User: The target is a DUF4440 domain-containing protein from Gammaproteobacteria, and the binder is an antibody Fv. What is the site like?

Target sequence: MHSYNTRQNPDVVTRLLHPSFREVGRSGNRFDYEETLASLKGEANSAGLIHSQDYECIELEPYTQLLLYKSAWVDESCVISTFTQCSSIWVFTGQSWQMQYHQGTPCASFEFVSAVVG

Starting Fv: VH: EVQLVESGAEVKKPGSSVKVSCMASGGSISKNAFSWVRQAPGQGLEWMGGIFLRIGRINYAQKFQGRVTITADASTSTVYMELSSLRSEDTAVYYCARIDYIMLPFFQLYFLDVWGQGTTVTVSS VL: QSALTQPASLSGSPGQSITISCSGSSSDIGGFFSVSWYQQHPGKAPKLIIYDVSKRPSGVSDRLSGSKSGTTASLTISGLQAEDEADYYCSSSAFNINFVFGGGTKLTVL

Predicted structure:
């Protein structure tokens, strides 16, 4: 099954992305909710997946969490690129948790590591 | 359509090891990810670990760390799970399952979409 | 044993609706965790019936629906039929690829 066979799922994006969403991307450019949705449709033609690791969750308030992690892009040929230090703010809206903010900062490459998960 | 075919039933003594194989049909597995899940008699499903061949990453459930080894051979489209230091509590059906995902902004959501038929491993003295 | 709690058994009559619950801590099934459901008939491997809380794979009846509120996910089967008699397992997963399963629910159709 191909990695992007489910990317045309607006219900899932609406479930997880806050309507007031904002992003500062790797380029330093800002994007809002509608621009992010449009970007996903463009990514429908790219084959690959996002690898992420080294998660740290910081409770800012009972209904607001800051999530820190590292990410990289892995293409169809298993080439790894786009190493990023990431942060996101998740808020509880009374019914669900939604991502209200995401920021990606270019960083040096890092090794993909096996994890003990538990 | 991908199918997962596992190796046959095994009867093992306590203290030994077992290695179960899972062959994927339908081409190369180098871009895929697979989990191992077991089910003891009359009990529920228990995740043991998974291998992400595209990125060369293996994750193990903490309960099995140090006893389970997951490997793959892309040339034969086969994933393996080896469980060492077997005990009677390891008597179970061992399933392999393919990990599939939904691509979202900044991450993926994962699930197990294709399952092997299961391998019965019996550990008895 | 199971980090996710499901009722051990439920029963219903043909034509009725039944709902199977799946609950856990916020660290196991919290707000951004993906939830999937698996159906297992006796002697068979599990089969994916719901992914990402509410999505159905191709070939799964629209009588099956899923939802989640807080740390509780639910599977609803409407228009209950004999073939729905099976064991049902919920599972959660987050960004760290770690699948946590419920203890399972045996559904009997009377």

Expert: The site spans helices, strands and loops, mixing hydrophobic side chains with charged ones. Nothing here is measured: all structures and effects on binding are a model's predictions. Binder residues carry H: or L: for the heavy or light chain, target residues have no prefix, and numbering is sequential along each chain. Each step edits the baseline, the best design so far.

User: What do H:R54K, H:R98I and L:D52N do together?

Expert: H:Arg54 rests on Leu49 and H:Arg98 on Met1, while L:Asp52 touches Val12 and forms a salt bridge with Arg15. The variant is predicted to bind more weakly. The pose shifts, the lysine meets Gly48, the isoleucine has no stable partner and the asparagine only grazes Val12. Losing the salt bridge may contribute, though no edit is isolated.

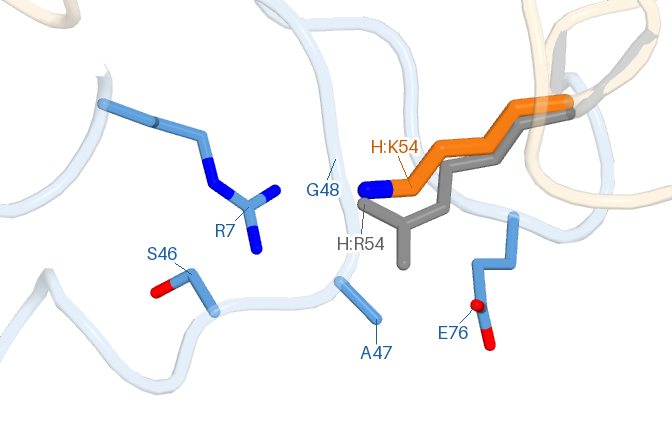
H:R54K near Ala47 and Gly48, with the old binder laid onto the new pose, the old side chain gray, the new orange and target residues blue. Here and below, any dashes link polar atoms that lie close in one sampled model; the text follows the consensus of the predictions, so the two can differ.

User: What about H:R57N?

Expert: H:Arg57 lies against His51 and hydrogen-bonds to the backbones of Ser52 and Val113. Predicted affinity is about the same, so the baseline stays. Asparagine makes only glancing contacts, but a new backbone hydrogen bond between H:Ile58 and Ala115 may compensate.

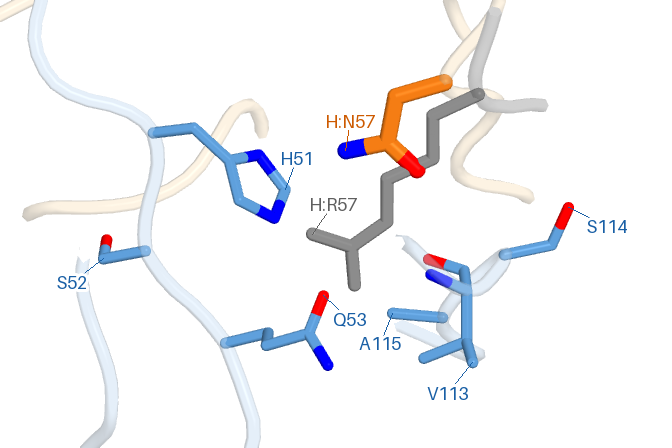
H:R57N beside His51, Ser52 and Val113.

User: And L:F32M?

Expert: L:Phe32 leans on Trp90. The edit is expected to leave affinity essentially unchanged and is not kept. Methionine also reaches Trp90, suggesting that this contact needs no aromatic ring.

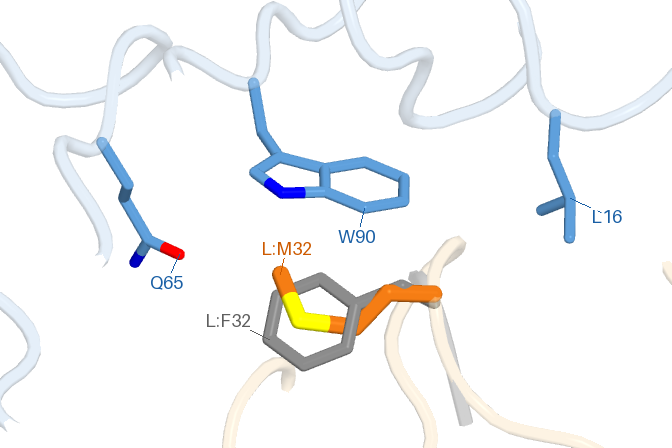
L:F32M near Leu16, Gln65 and Trp90.

User: How do H:R57K, H:R98Y and H:F106A fare?

Expert: H:Arg57 contacts His51, Ser52 and Val113, H:Arg98 touches Met1, and H:Phe106 sits among Phe21, Glu23, Met99 and His102. This step is expected to reduce affinity greatly. The lysine's contacts are faint, the tyrosine has no steady ones, and alanine meets only Tyr69. Emptying the phenylalanine's pocket is a plausible cause, though the edits are not separated.

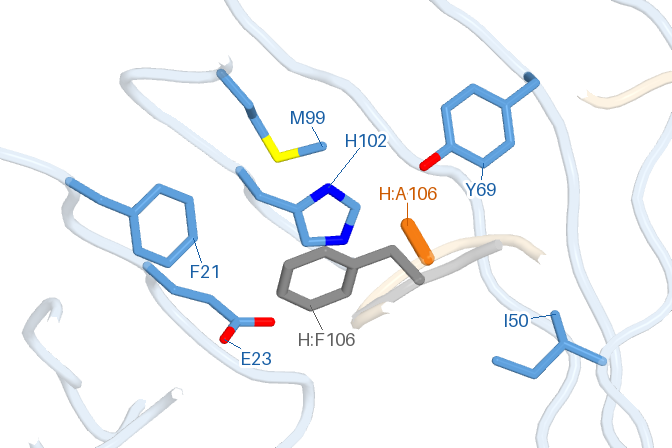
H:F106A with Phe21, Tyr69, Met99 and His102.

User: What happens with H:K31N, H:F106E and L:G31E?

Expert: H:Lys31 hydrogen-bonds to the Glu76 backbone, H:Phe106 occupies its pocket, and L:Gly31 brushes Arg15 and Trp97. The design is predicted to bind far more weakly. Its placement is too uncertain to read contacts from, so repulsion between H:Glu106 and Glu23 is only a guess.

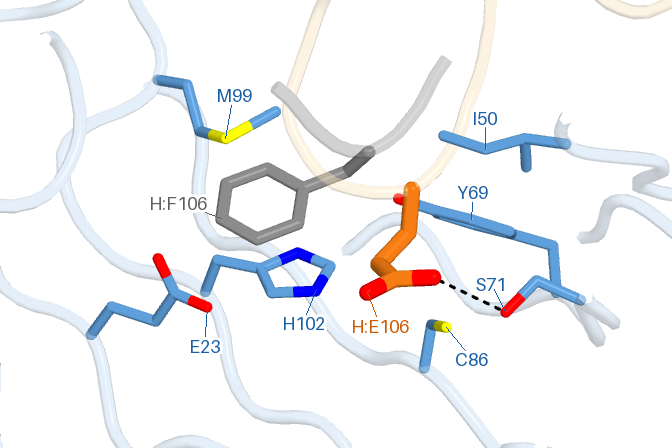
H:F106E with Glu23, Met99 and His102.

User: And H:L104Q, H:F106L and L:I97T?

Expert: H:Leu104 covers Val12 and Val13, H:Phe106 holds the same pocket, and L:Ile97 grazes Val117. Together the edits are expected to reduce affinity. Glutamine moves to Leu16, leucine keeps Met99 and His102 but loses Phe21 and Glu23, and threonine makes no lasting contact. Poorer hydrophobic coverage by CDR-H3 may be responsible.

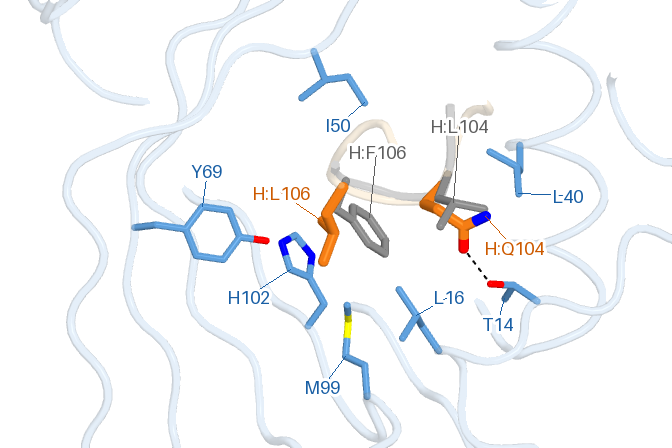
H:F106L and H:L104Q near Leu16, Met99 and His102.

User: What of H:S30Y, H:P105M and L:I97G?

Expert: H:Ser30 has no stable partner, H:Pro105 rests on Thr36 and Leu40, and L:Ile97 skims Val117. This combination is predicted to bind more weakly. Methionine keeps proline's partners and adds Leu17 and Phe21, while the tyrosine and glycine hold nothing steadily. Elsewhere, H:Tyr101 trades Leu49 for Asn5, so replacing the rigid proline may disturb the loop.

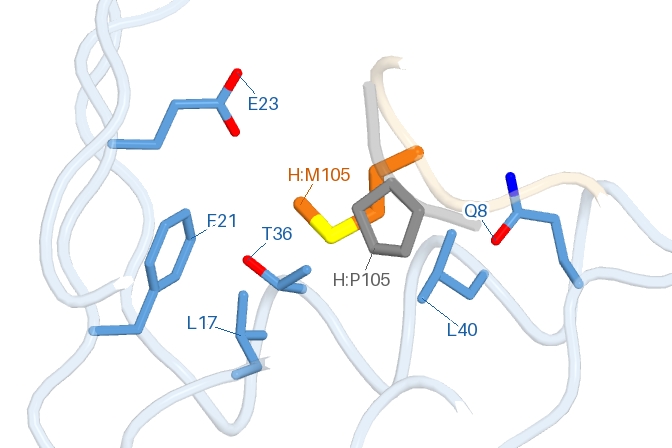
H:P105M among Leu17, Phe21, Thr36 and Leu40.

User: What does L:I97G do alone?

Expert: L:Ile97 has just that faint contact with Val117. The edit is expected to enhance affinity and joins the baseline. Glycine has no steady contact, but L:Ile29 gains Gln65, and H:Asp100 and H:Tyr101 gain Asn5, while L:Phe32 loses Trp90 and L:Lys55 loses Val12. The benefit seems indirect, perhaps from the loops settling differently. It also points to H:S30Y or H:P105M as the previous step's problem.

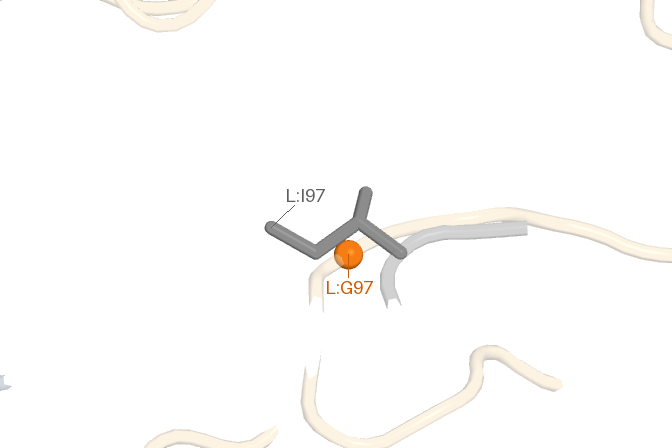
L:I97G, with no target residue close enough to draw.

User: How about H:F106W?

Expert: H:Phe106 contacts Phe21, Glu23, Met99 and His102. With tryptophan, the design is predicted to bind more tightly and becomes the baseline. The indole retains Phe21, Met99 and His102, reaches Leu17 and Thr36, and hydrogen-bonds to Glu23. It probably fills the pocket more completely while offering its NH to the acid.

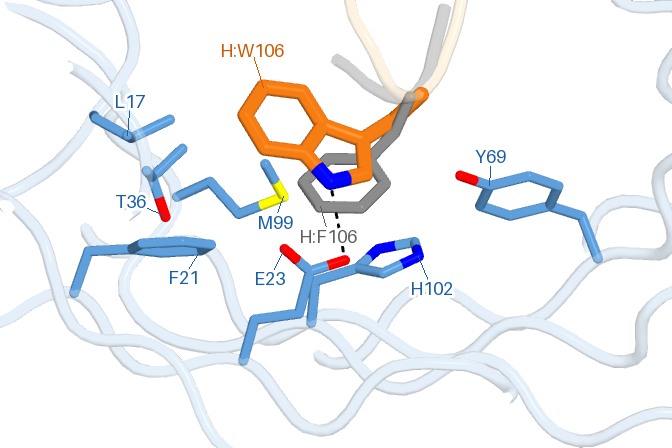
H:F106W among Leu17, Phe21, Glu23 and Thr36.

User: What follows from H:W106V, H:F111Y and L:S27G?

Expert: H:Trp106 has the contacts just described, H:Phe111 has no consistent partner, and L:Ser27 brushes Gln65. These edits are expected to reduce affinity sharply. Valine retains only Met99 and His102, while contacts at the other two positions are unchanged, so an underfilled pocket is the likeliest explanation.

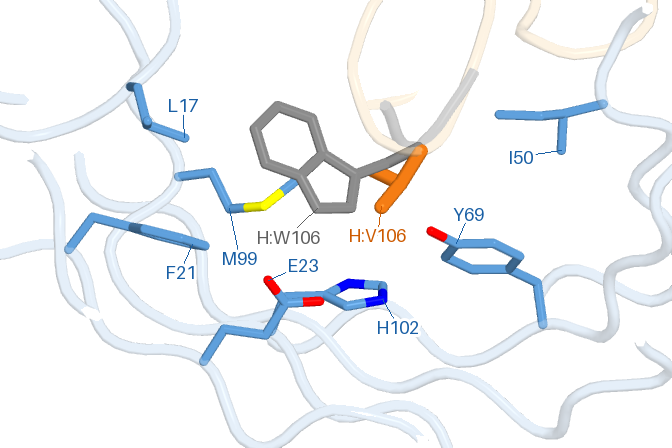
H:W106V with Glu23, Met99 and His102.

User: And H:P105I?

Expert: In this baseline, H:Pro105 lies against Leu40. The variant is predicted to bind much more weakly. Isoleucine touches Leu40 too, so contacts do not explain the loss. Proline's constrained backbone may shape the loop, which would also fit the methionine result.

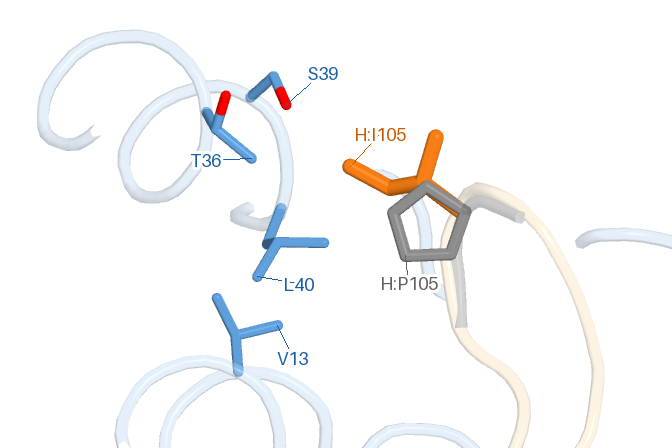
H:P105I near Thr36 and Leu40.

User: What does H:N59D change?

Expert: H:Asn59 hydrogen-bonds to the Ala115 backbone. Affinity is expected to stay about level, and the baseline stands. Aspartate keeps the bond and nestles against Ala115, while H:Trp47 gains Val117. The position appears to tolerate a negative charge.

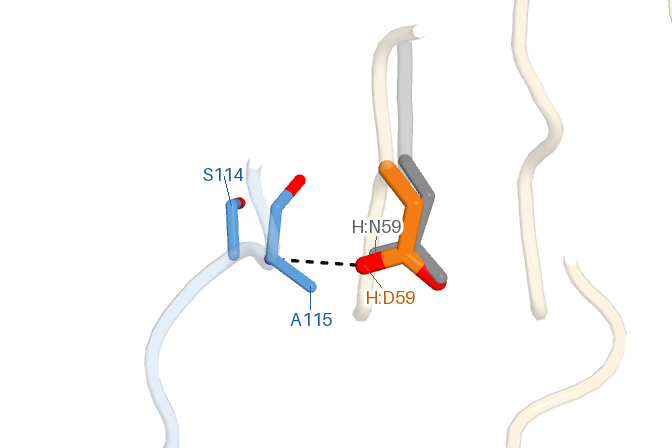
H:N59D beside Ser114 and Ala115.

User: And L:F95L?

Expert: L:Phe95 sits against Tyr55 and Leu67. Predicted binding is similar, so the edit is not carried forward. Leucine keeps only Tyr55, and H:Met103 loses Leu49. A smaller hydrophobic side chain seems sufficient here.

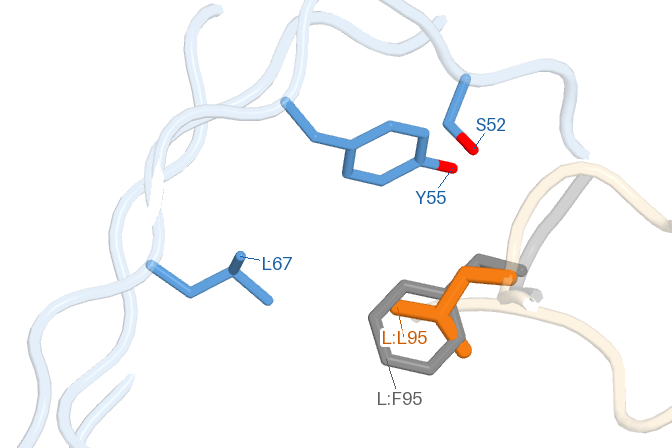
L:F95L near Tyr55 and Leu67.

User: How does H:Q108W fare?

Expert: H:Gln108 lies along Leu49 and Ile50 and hydrogen-bonds to the Ile50 backbone. The edit is expected to reduce affinity. Tryptophan touches only Leu49, which H:Tyr101 and H:Met103 both lose. The missing hydrogen bond and crowding of neighbours probably outweigh new contacts elsewhere with Ala44 and Ser46.

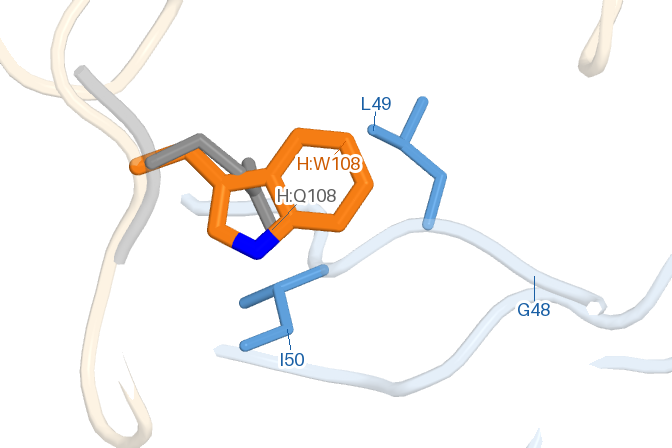
H:Q108W beside Gly48, Leu49 and Ile50.

User: What about H:W106Y, H:F111Y and L:F33Y?

Expert: H:Trp106 fills its pocket, and H:Phe111 has no steady contact. L:Phe33 touches Leu16, Trp90 and Trp97, and its backbone hydrogen-bonds to Arg15. This design is predicted to bind far more weakly. H:Tyr106 still bonds to Glu23 and adds a backbone bond to Tyr69, but misses Leu17 and Thr36. Neither of the other tyrosines holds the target. Losses at H:106 and L:33 could both matter, and an indirect cost from H:F111Y cannot be excluded.

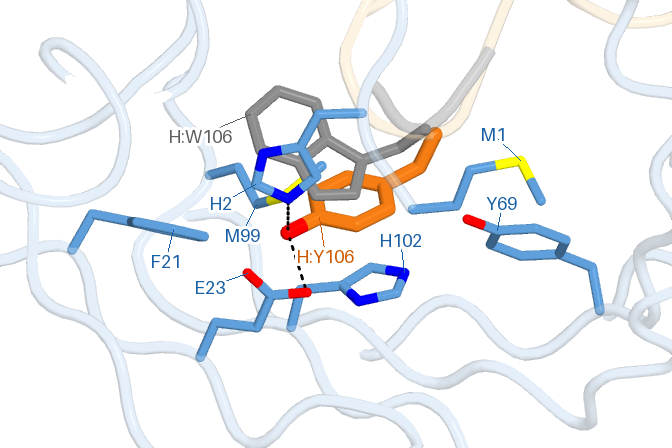
H:W106Y with Phe21, Glu23 and Tyr69.

User: And H:F107L?

Expert: H:Phe107 spans Leu16 and Trp90. Leucine here is expected to reduce affinity. It loses both partners and merely skims Ile50, probably lacking the ring's reach and flat surface.

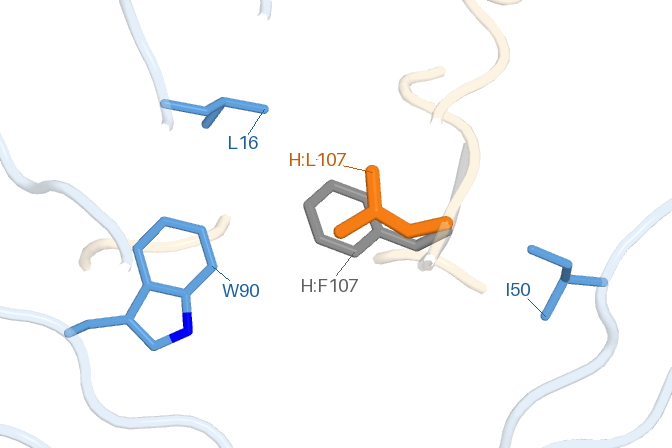
H:F107L with Leu16, Ile50 and Trp90.

User: What do H:L104V, L:I29P and L:F33L do?

Expert: H:Leu104 now touches Val12, and L:Ile29 meets Gln65, Trp90 and Trp97. L:Phe33 contacts Leu16, Trp90 and Trp97, with its backbone bonded to Arg15. The variant is predicted to bind more tightly and becomes the baseline. Valine covers both Val12 and Val13, proline keeps isoleucine's partners, and leucine gives up only Trp97. H:Met103 gains Ile50 and a backbone hydrogen bond to Asn9. Compact hydrophobic residues may seat the loops better, but no single edit can take the credit.

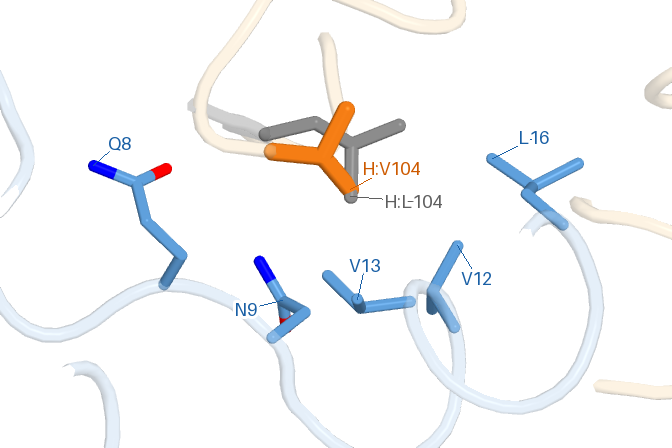
H:L104V near Asn9, Val12 and Val13.

User: Which design is best overall?

Expert: The one carrying H:L104V, H:F106W, L:I29P, L:F33L and L:I97G, which is predicted to bind far more tightly than the start, with a confidently modelled interface.

Final Fv: VH: EVQLVESGAEVKKPGSSVKVSCMASGGSISKNAFSWVRQAPGQGLEWMGGIFLRIGRINYAQKFQGRVTITADASTSTVYMELSSLRSEDTAVYYCARIDYIMVPWFQLYFLDVWGQGTTVTVSS VL: QSALTQPASLSGSPGQSITISCSGSSSDPGGFLSVSWYQQHPGKAPKLIIYDVSKRPSGVSDRLSGSKSGTTASLTISGLQAEDEADYYCSSSAFNGNFVFGGGTKLTVL

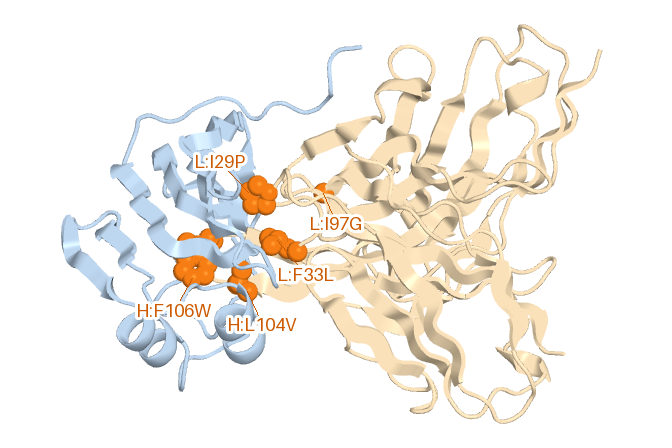
The whole final complex, with the target pale blue, the binder pale orange and side chains that differ from the start as orange spheres.

User: What does this target want from a binder?

Expert: The predictions favor a largely hydrophobic CDR-H3 carrying the interface. Tryptophan suits H:106, filling the pocket around Leu17, Phe21, Met99 and His102 while bonding to Glu23. Around it, they favor proline at H:105, phenylalanine at H:107 against Leu16 and Trp90, and glutamine at H:108 for the Ile50 backbone.

Valine at H:104 over Val12 and Val13 is favored as a set with proline at L:29 and leucine at L:33 beside Trp90. Glycine at L:97 seems to help indirectly, while H:57, H:59, L:32 and L:95 each tolerate the single edit tried.

The predictions argue against isoleucine at H:105, a smaller residue at H:107 and a bulky one at H:108. Less certainly, because those edits come in groups, they also disfavor small or acidic residues at H:106, tyrosine at L:33 and breaking the salt bridge between L:Asp52 and Arg15.